Interviewer: The target is DNA sulfur modification protein DndE from Alienimonas californiensis: MSDSTSTEVSAPIVETVRLSRTARDQMLSLKRRTGIEGWNVLSRWALCVSLAEPTRPRDPGPAGDGGIEMTWRTFAGGDADLYAALIRQRCTADGLAADDATAVVQEFHRHLHRGVAYLVGERDLASVSQLVSKSLA

The starting minibinder is: MSKRKRDEEDDEDEEEIEELVKEEAKELVKVADEMIEFAKAHGKDPSILILIKRFFKRMAYGGDPDDNYPKLKVLKKLIKELEKLA

The two are predicted to dock like this:
């Protein structure tokens, strides 16, 4: 049976979300600064901060060894289909083919890592409240 | 949980933020509704707007902040971008 237990509502962009060792170290700093406990929660913030930026992210290179792995389900929580739709929509907005699975995966990887770098670069970031306040503005 | 030593002020700020987020989400549901109607009237696919509306409805009426809050900014920007194209 090639797919007897597949999730039929939406297919994940990746089965496994991978973050580089560099991103892991940046996220450890962010956990200390903000009090965010979950690797998955930080990853959601990272992805979304990057998706909110108008420029296309650069290629960070492969994730390599020593980083963080989690399933798409752990990453996305209750929003697996919405995160997939957001990435595909961003691909379309950037003139990429949203049905090109390789391109979509590459863009997800780029945004995820740029988002971590953006968050760690926010010198004054010390709480979730600050992140949400910027979102309300 | 890796517990942080947080001031009680941070907890009160979170409650204030939650209420502001809920108010914002209620407004964004209304915007999404208008855009869905516009898309249907013009023969356009409203699918992503329907997903956005469901998200803001969930945010307006509860749900887990860890699921909700990270997407607020990007979805606000996306809805504004789609509005400009209308």
């Amino acid at each position: 049976m090639s797919d007897s237990t597949s999730t039929e509502v939406s297919a994940p962009i990746v089965e496994t979300v991978r973050l580089s060792r560099t991103a892991r170290d940046q996220m450890l700093s962010l956990k200390r600064r903000t009090g965010i406990e979950g690797w998955n929660v930080l990853s959601r913030w990272a992805l979304c901060v990057s998706l909110a930026e108008p420029t296309r992210p650069r290629d960070p290179g492969p994730a390599g060894d020593g980083g963080i792995e989690m399933t798409w389900r752990t990453f996305a929580g209750g929003d697996a289909d919405l995160y997939a739709a957001l990435i595909r929509q961003r691909c379309t907005a950037d003139g990429l083919a949203a049905d090109d699975a390789t391109a979509v995966v590459q863009e997800f990887h780029r945004h995820l890592h740029r988002g971590v770098a953006y968050l760690v670069g926010e010198r004054d970031l010390a709480s979730v409240s600050q992140l949400v306040s910027k979102s309300l503005a | 949980m890796s517990k942080r030593k947080r001031d009680e002020e941070d907890d009160e700020d979170e409650e204030e933020i939650e209420e502001l987020v809920k108010e914002e989400a209620k407004e964004l549901v209304k915007v999404a509704d208008e855009m869905i109607e516009f898309a249907k009237a013009h023969g356009k696919d409203p699918s992503i707007l329907i997903l956005i509306k469901r998200f803001f409805k969930r945010m307006a009426y509860g749900g887990d902040p860890d699921d909700n809050y990270p997407k607020l900014k990007v979805l606000k920007k996306l809805i504004k971008e789609l509005e400009k194209l209308a």

Designer: Every structure and binding effect here is computed rather than measured.

Interviewer: The first design is R4K/L75Q. The binder's Arg4 sits in a loop with no lasting target contact, while Leu75 in helix 3 rests against the target's Leu82 and Leu86. How does predicted recognition change?

Designer: It worsens sharply, and no reliable bound arrangement emerges. A polar glutamine probably suits that leucine patch poorly, though the two substitutions aren't separated. The starting sequence remains the working design.

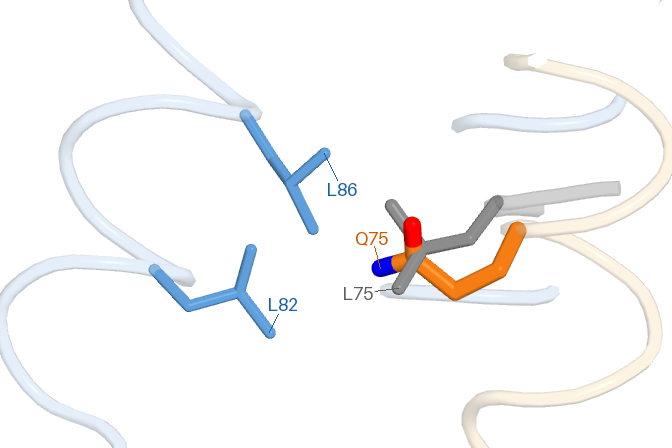
L75Q beside the target's Leu82 and Leu86, with the old side chain gray, the new one orange and target residues blue. The close-ups each come from a single predicted structure, whose polar contacts are dashed; the text goes by what most predictions agree on, which may be fewer bonds.

Interviewer: In helix 3, the binder's Pro70 lies against the target's Arg44 and Trp45, and Lys73 against its Ala52 and Ser135. Is P70W/K73S a predicted gain, loss or wash?

Designer: A large loss, with no dependable placement on the target. Tryptophan may be too bulky for the proline's spot, and serine has less reach than lysine. Either could be responsible, and both are dropped.

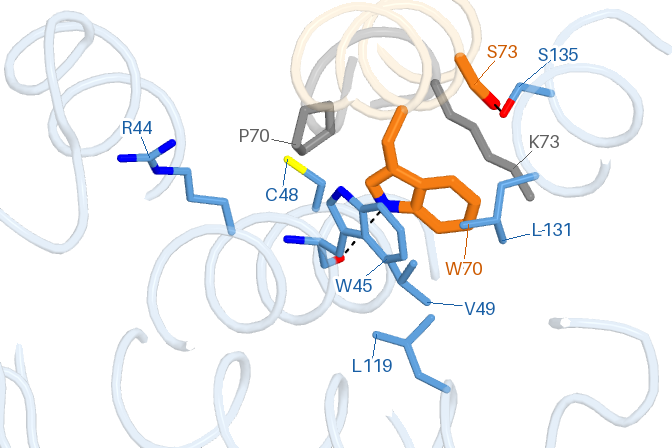
P70W/K73S with target residues including Arg44, Trp45 and Ser135.

Interviewer: The binder's Leu51 in helix 2 grazes the target's Asp81, Leu82 and Ala85, and Asp67 in helix 3 forms a salt bridge with the target's Arg44. Should I expect L51Y/D67M to leave binding intact or change it?

Designer: Expect a change, much for the worse. The complex becomes too uncertain to read contacts from. Methionine cannot keep the salt bridge and tyrosine may crowd the edge, but I can't divide the blame.

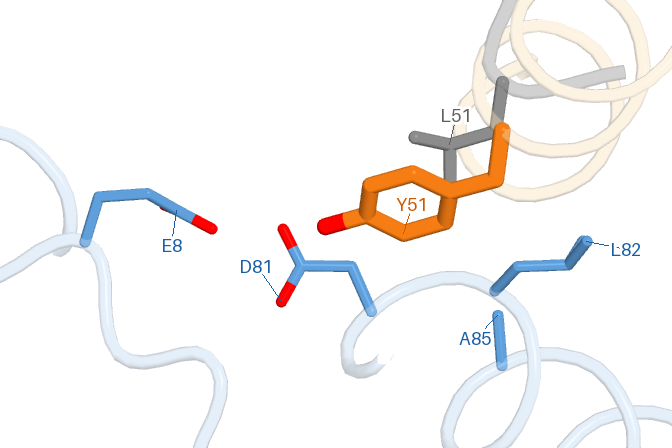
L51Y near the target's Asp81, Leu82 and Ala85.

Interviewer: The binder's Phe56, in helix 2, has no persistent contact with the target. Does F56L improve predicted binding?

Designer: No, it is predicted to bind far worse, without a credible bound position. Interface contacts don't explain this. The ring may support the binder's own fold, but that is an inference. Phe56 stays.

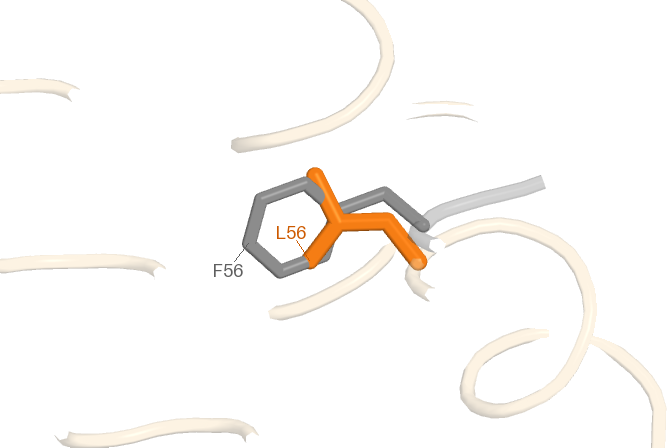
F56L, with no target residue close enough to be drawn.

Interviewer: Glu24, in the binder's helix 1, leans on the target's Leu136. Does E24Q give better predicted affinity than the working design has?

Designer: Yes, better predicted affinity. Gln24 keeps the packing and adds a hydrogen bond to Leu136's backbone. The binder's Ile17 also reaches the target's Ser129, and its Lys76 bonds to the backbone of the target's Ala137. Glutamine's amide can donate a hydrogen bond where a charged glutamate cannot, which probably helps secure this end of the target. E24Q joins the working design.

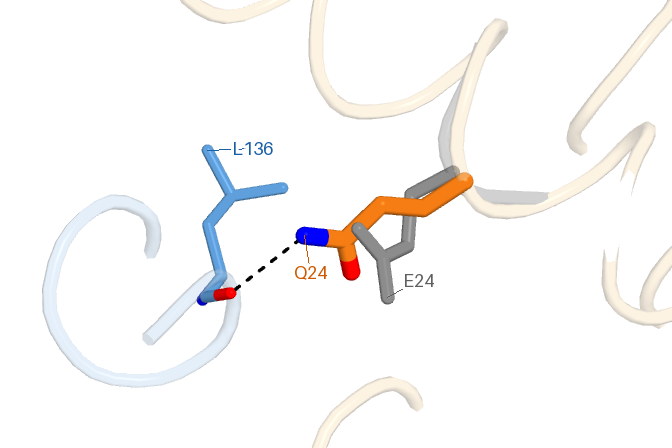
E24Q beside the target's Leu136.

Interviewer: The binder's Asp10, in helix 1, makes no regular target contact. Its Lys71, in helix 3, touches the target's Cys48, Asp79, Leu82 and Tyr83, with a salt bridge to Asp79 and a hydrogen bond to Tyr83. How does D10E/K71L compare with the working design?

Designer: It probably outperforms it. Glu10 stays off the interface. Leu71 packs against Cys48, Asp79 and Tyr83, giving up the polar bonds and the Leu82 contact, and the binder's Asp67 now lies near the like-charged Asp79. This largely hydrophobic site may prefer leucine to a charge that is costly to bury, although Glu10 could contribute. Both substitutions are carried forward.

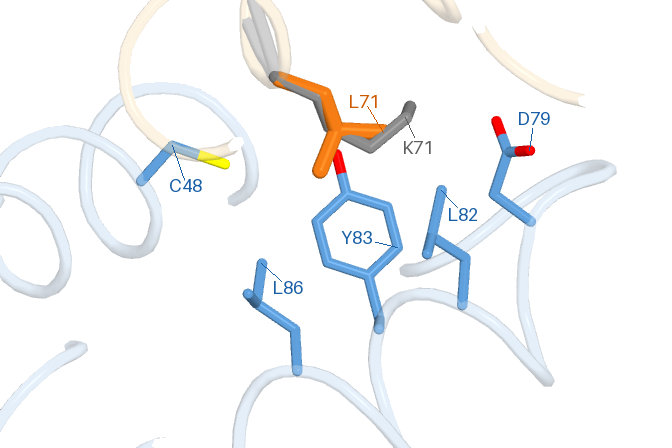
K71L among the target's Cys48, Asp79, Leu82, Tyr83 and Leu86.

Interviewer: What does P70V do to predicted recognition, given that the binder's proline sits against the target's Arg44 and Trp45?

Designer: Recognition is predicted to worsen greatly. Val70 touches the target's Trp45, Cys48 and Val49, and the binder shifts. Its Gln24 loses the bond to Leu136, and its Asp66 loses both packing on the target's Val41 and a backbone hydrogen bond to Arg44. Proline's compact ring and constrained backbone may set how helix 3 sits, so it stays.

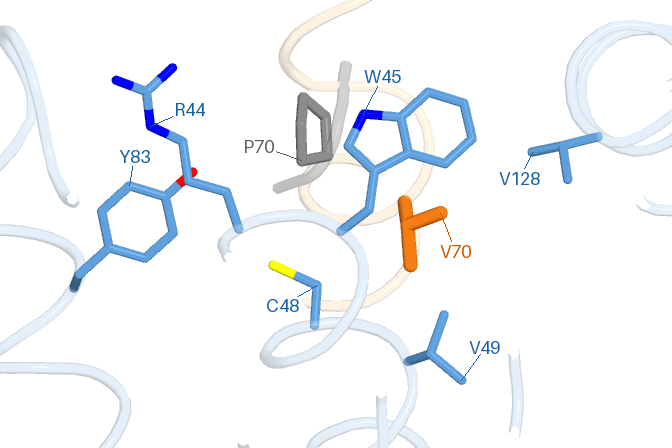
P70V with target residues including Arg44, Trp45, Cys48 and Val49.

Interviewer: Lys76, in the binder's helix 3, hydrogen-bonds to the backbone of the target's Ser135, Leu136 and Ala137. For K76R, is the prediction gain, loss or wash?

Designer: A wash. Arg76 keeps only the bond to Ser135 and packs against Leu136, while the binder's Gln24 loses its bond there. Both side chains are long, positive hydrogen-bond donors, and the new packing may offset the lost bonds. The working design keeps lysine.

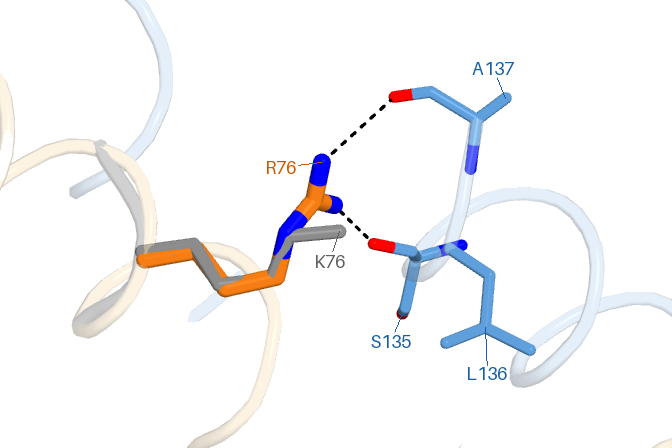
K76R beside the target's Ser135, Leu136 and Ala137.

Interviewer: In the working design, the binder's Leu51 rests on the target's Asp81 and Leu82. Would you expect L51M to preserve binding or alter it?

Designer: I'd expect it to leave binding about intact. Met51 keeps those contacts and adds the target's Ala85, and the binder's Asp67 is no longer close to Asp79. A flexible hydrophobic chain seems to fit here about as well as leucine, so Leu51 remains.

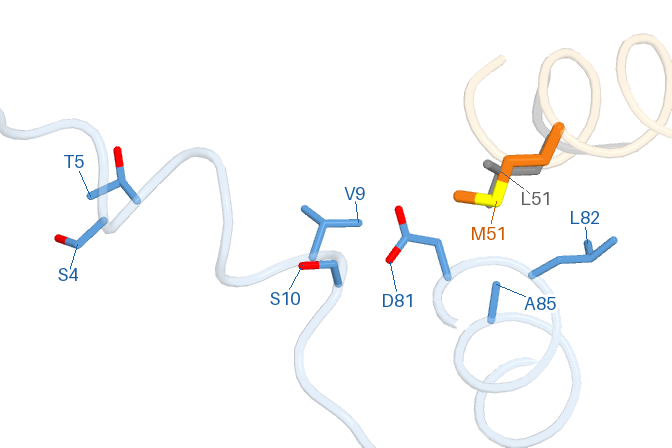
L51M with target residues including Asp81, Leu82 and Ala85.

Interviewer: Leu78, in the binder's helix 3, lies against the target's Gln89. Is L78Y predicted to bind better?

Designer: No, predicted binding is worse. Tyr78 still meets Gln89, but the binder's Asp66 loses its backbone bond to the target's Arg44, and its Leu72 comes off the target's Leu136. Asp67 also leaves Asp79. The larger ring may nudge the helix without gaining a new partner. Leu78 stays.

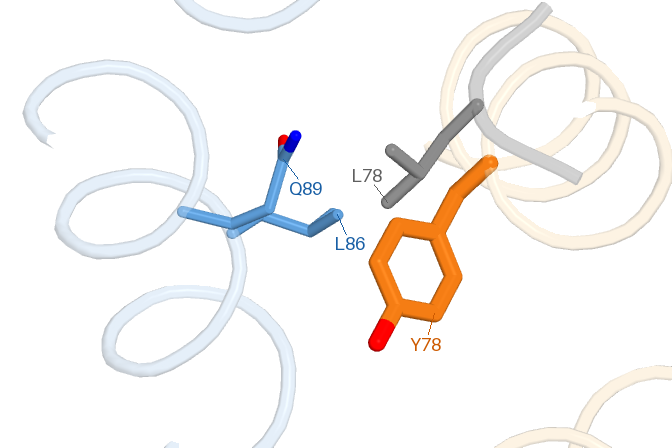
L78Y near the target's Leu86 and Gln89.

Interviewer: The binder's Glu14, in helix 1, only brushes the target's Ser129. Its Asp66, in helix 3, has the Val41 packing and the backbone bond to Arg44. Does E14L/D66V raise computed affinity?

Designer: No, computed affinity is far poorer. Leu14 settles against Ser129 and Pro70 gains the target's Cys48, but Val66 loses both contacts and just skims the target's Val128. The binder's Leu20 packing and Gln24 bond at Leu136 also go, and Asp67 parts from Asp79. Aspartate often stabilises a helix's start, which valine does poorly, so I suspect D66V, though it isn't isolated. Neither is kept.

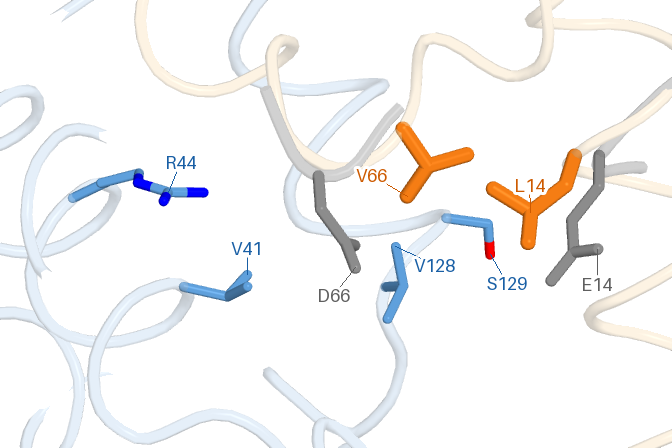
E14L/D66V with the target's Val41, Arg44, Val128 and Ser129.

Interviewer: How do you rate P70I against the working design, whose proline contacts the target's Arg44 and Trp45?

Designer: It probably underperforms by a wide margin, and no trustworthy complex forms. Like valine and tryptophan, isoleucine is hydrophobic but lacks proline's backbone ring. Shape and backbone geometry seem to matter more here than hydrophobicity, so Pro70 remains.

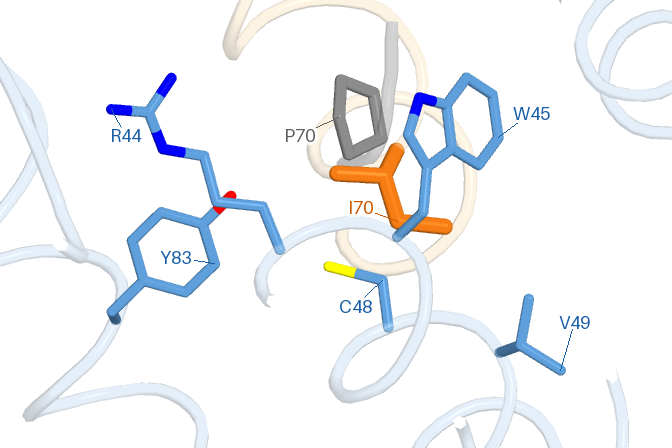
P70I laid onto the earlier design's pose, with target residues including Arg44, Trp45 and Cys48.

Interviewer: The binder's Arg58, in helix 2, forms a salt bridge with the target's Asp79. Its Asp67 pairs with the target's Arg44 but also sits near Asp79. How does R58A/D67F affect modelled recognition?

Designer: It worsens severely. Neither new residue holds a target contact. The binder's Pro70 picks up Cys48, but its Asp66 loses Val41 and Arg44. Removing the like-charge pairing apparently cannot make up for the lost salt bridges, though their separate worth is unknown. Both original residues stay.

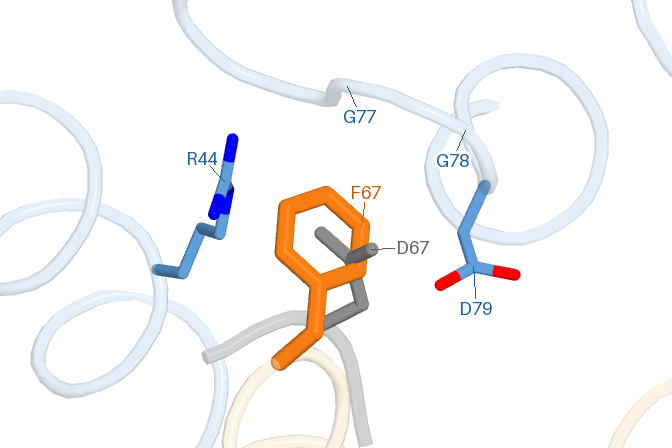
D67F near the target's Arg44, Gly77, Gly78 and Asp79.

Interviewer: D66E/L78F replaces the binder's aspartate at the target's Val41 and Arg44, and its leucine at the target's Gln89. Predicted gain, loss or wash?

Designer: A loss. Glu66 keeps Val41 but lacks the backbone bond to Arg44, Phe78 still touches Gln89, and Asp67 moves away from Asp79. That same bond disappears with L78Y alone, so the aromatic ring could be as responsible as the longer acid. The working design is unchanged.

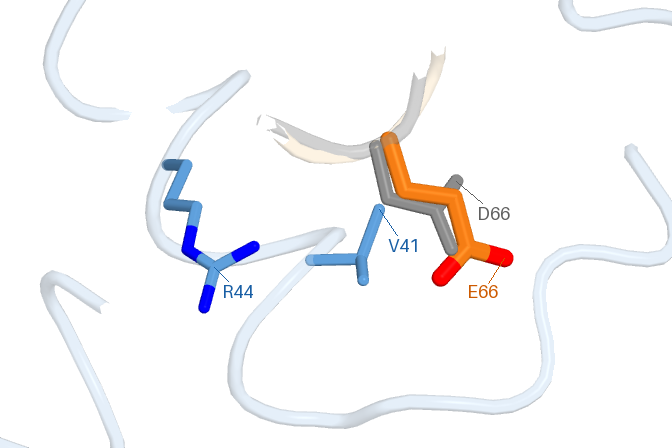
D66E beside the target's Val41 and Arg44.

Interviewer: The binder's Leu75 covers the target's Leu82 and Leu86. Should I expect binding to hold or change with L75A?

Designer: Expect it to change for the worse. Ala75 makes no lasting target contact. The binder's Leu71 reaches Leu82, but Asp66 loses Val41 and Arg44, and Asp67 leaves Asp79. Together with the earlier glutamine design, this suggests the patch needs a side chain that is both nonpolar and long enough. Leu75 stays.

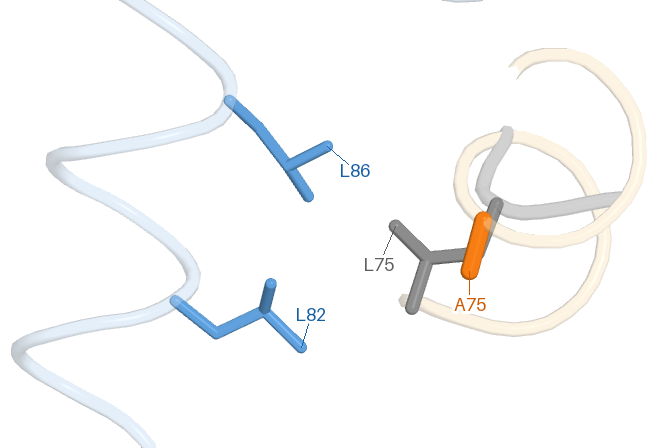
L75A beside the target's Leu82 and Leu86.

Interviewer: The binder's Leu71 sits against the target's Cys48, Asp79 and Tyr83. Does L71V strengthen predicted binding?

Designer: No, it is predicted to bind far worse. Val71 keeps Cys48 and Tyr83 but no longer reaches Asp79. Valine is shorter than leucine or lysine, and its branching near the backbone suits a helix less well. Either could explain the drop.

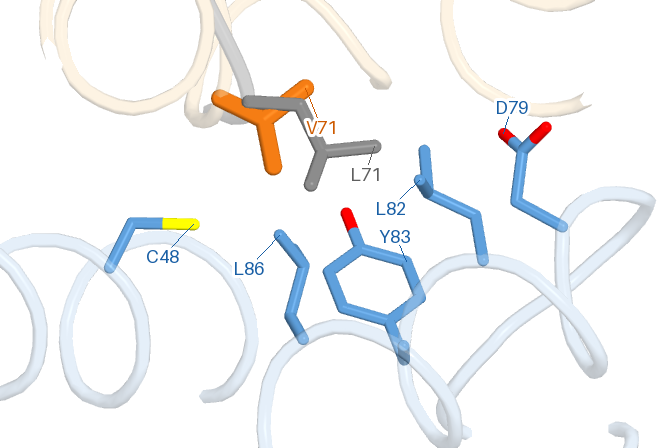
L71V among the target's Cys48, Asp79, Leu82, Tyr83 and Leu86.

Interviewer: Which design comes out best overall?

Designer: The one carrying D10E/E24Q/K71L. It is predicted to bind better than the start, with a confidently modelled interface.

Its sequence is: MSKRKRDEEEDEDEEEIEELVKEQAKELVKVADEMIEFAKAHGKDPSILILIKRFFKRMAYGGDPDDNYPLLKVLKKLIKELEKLA

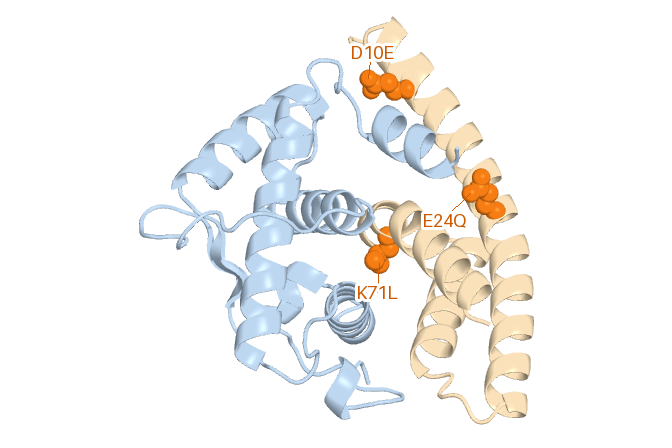
The whole final complex, with the target pale blue, the binder pale orange and the side chains that differ from the start as orange spheres.

Interviewer: What does this target want from a binder?

Designer: The predictions favor an interface carried by helix 3. They prefer proline at binder position 70 against the target's Arg44 and Trp45, leucine at 71 against Cys48 and Tyr83, leucine at 75 over Leu82 and Leu86, and leucine at 78 beside Gln89.

Around that core, they favor glutamine at binder position 24 and lysine or arginine at 76, bonding to the backbone at the end of the target chain. Leucine or methionine serves at 51. The binder's Asp66 and Asp67 at the target's Arg44, and its Arg58 at the target's Asp79, look worth keeping, although the evidence comes from paired substitutions.

The predictions argue against replacing the binder's Pro70, shortening its leucines at 71 or 75, or putting an aromatic ring at 78. They also favor keeping its Phe56, which seems to matter without touching the target.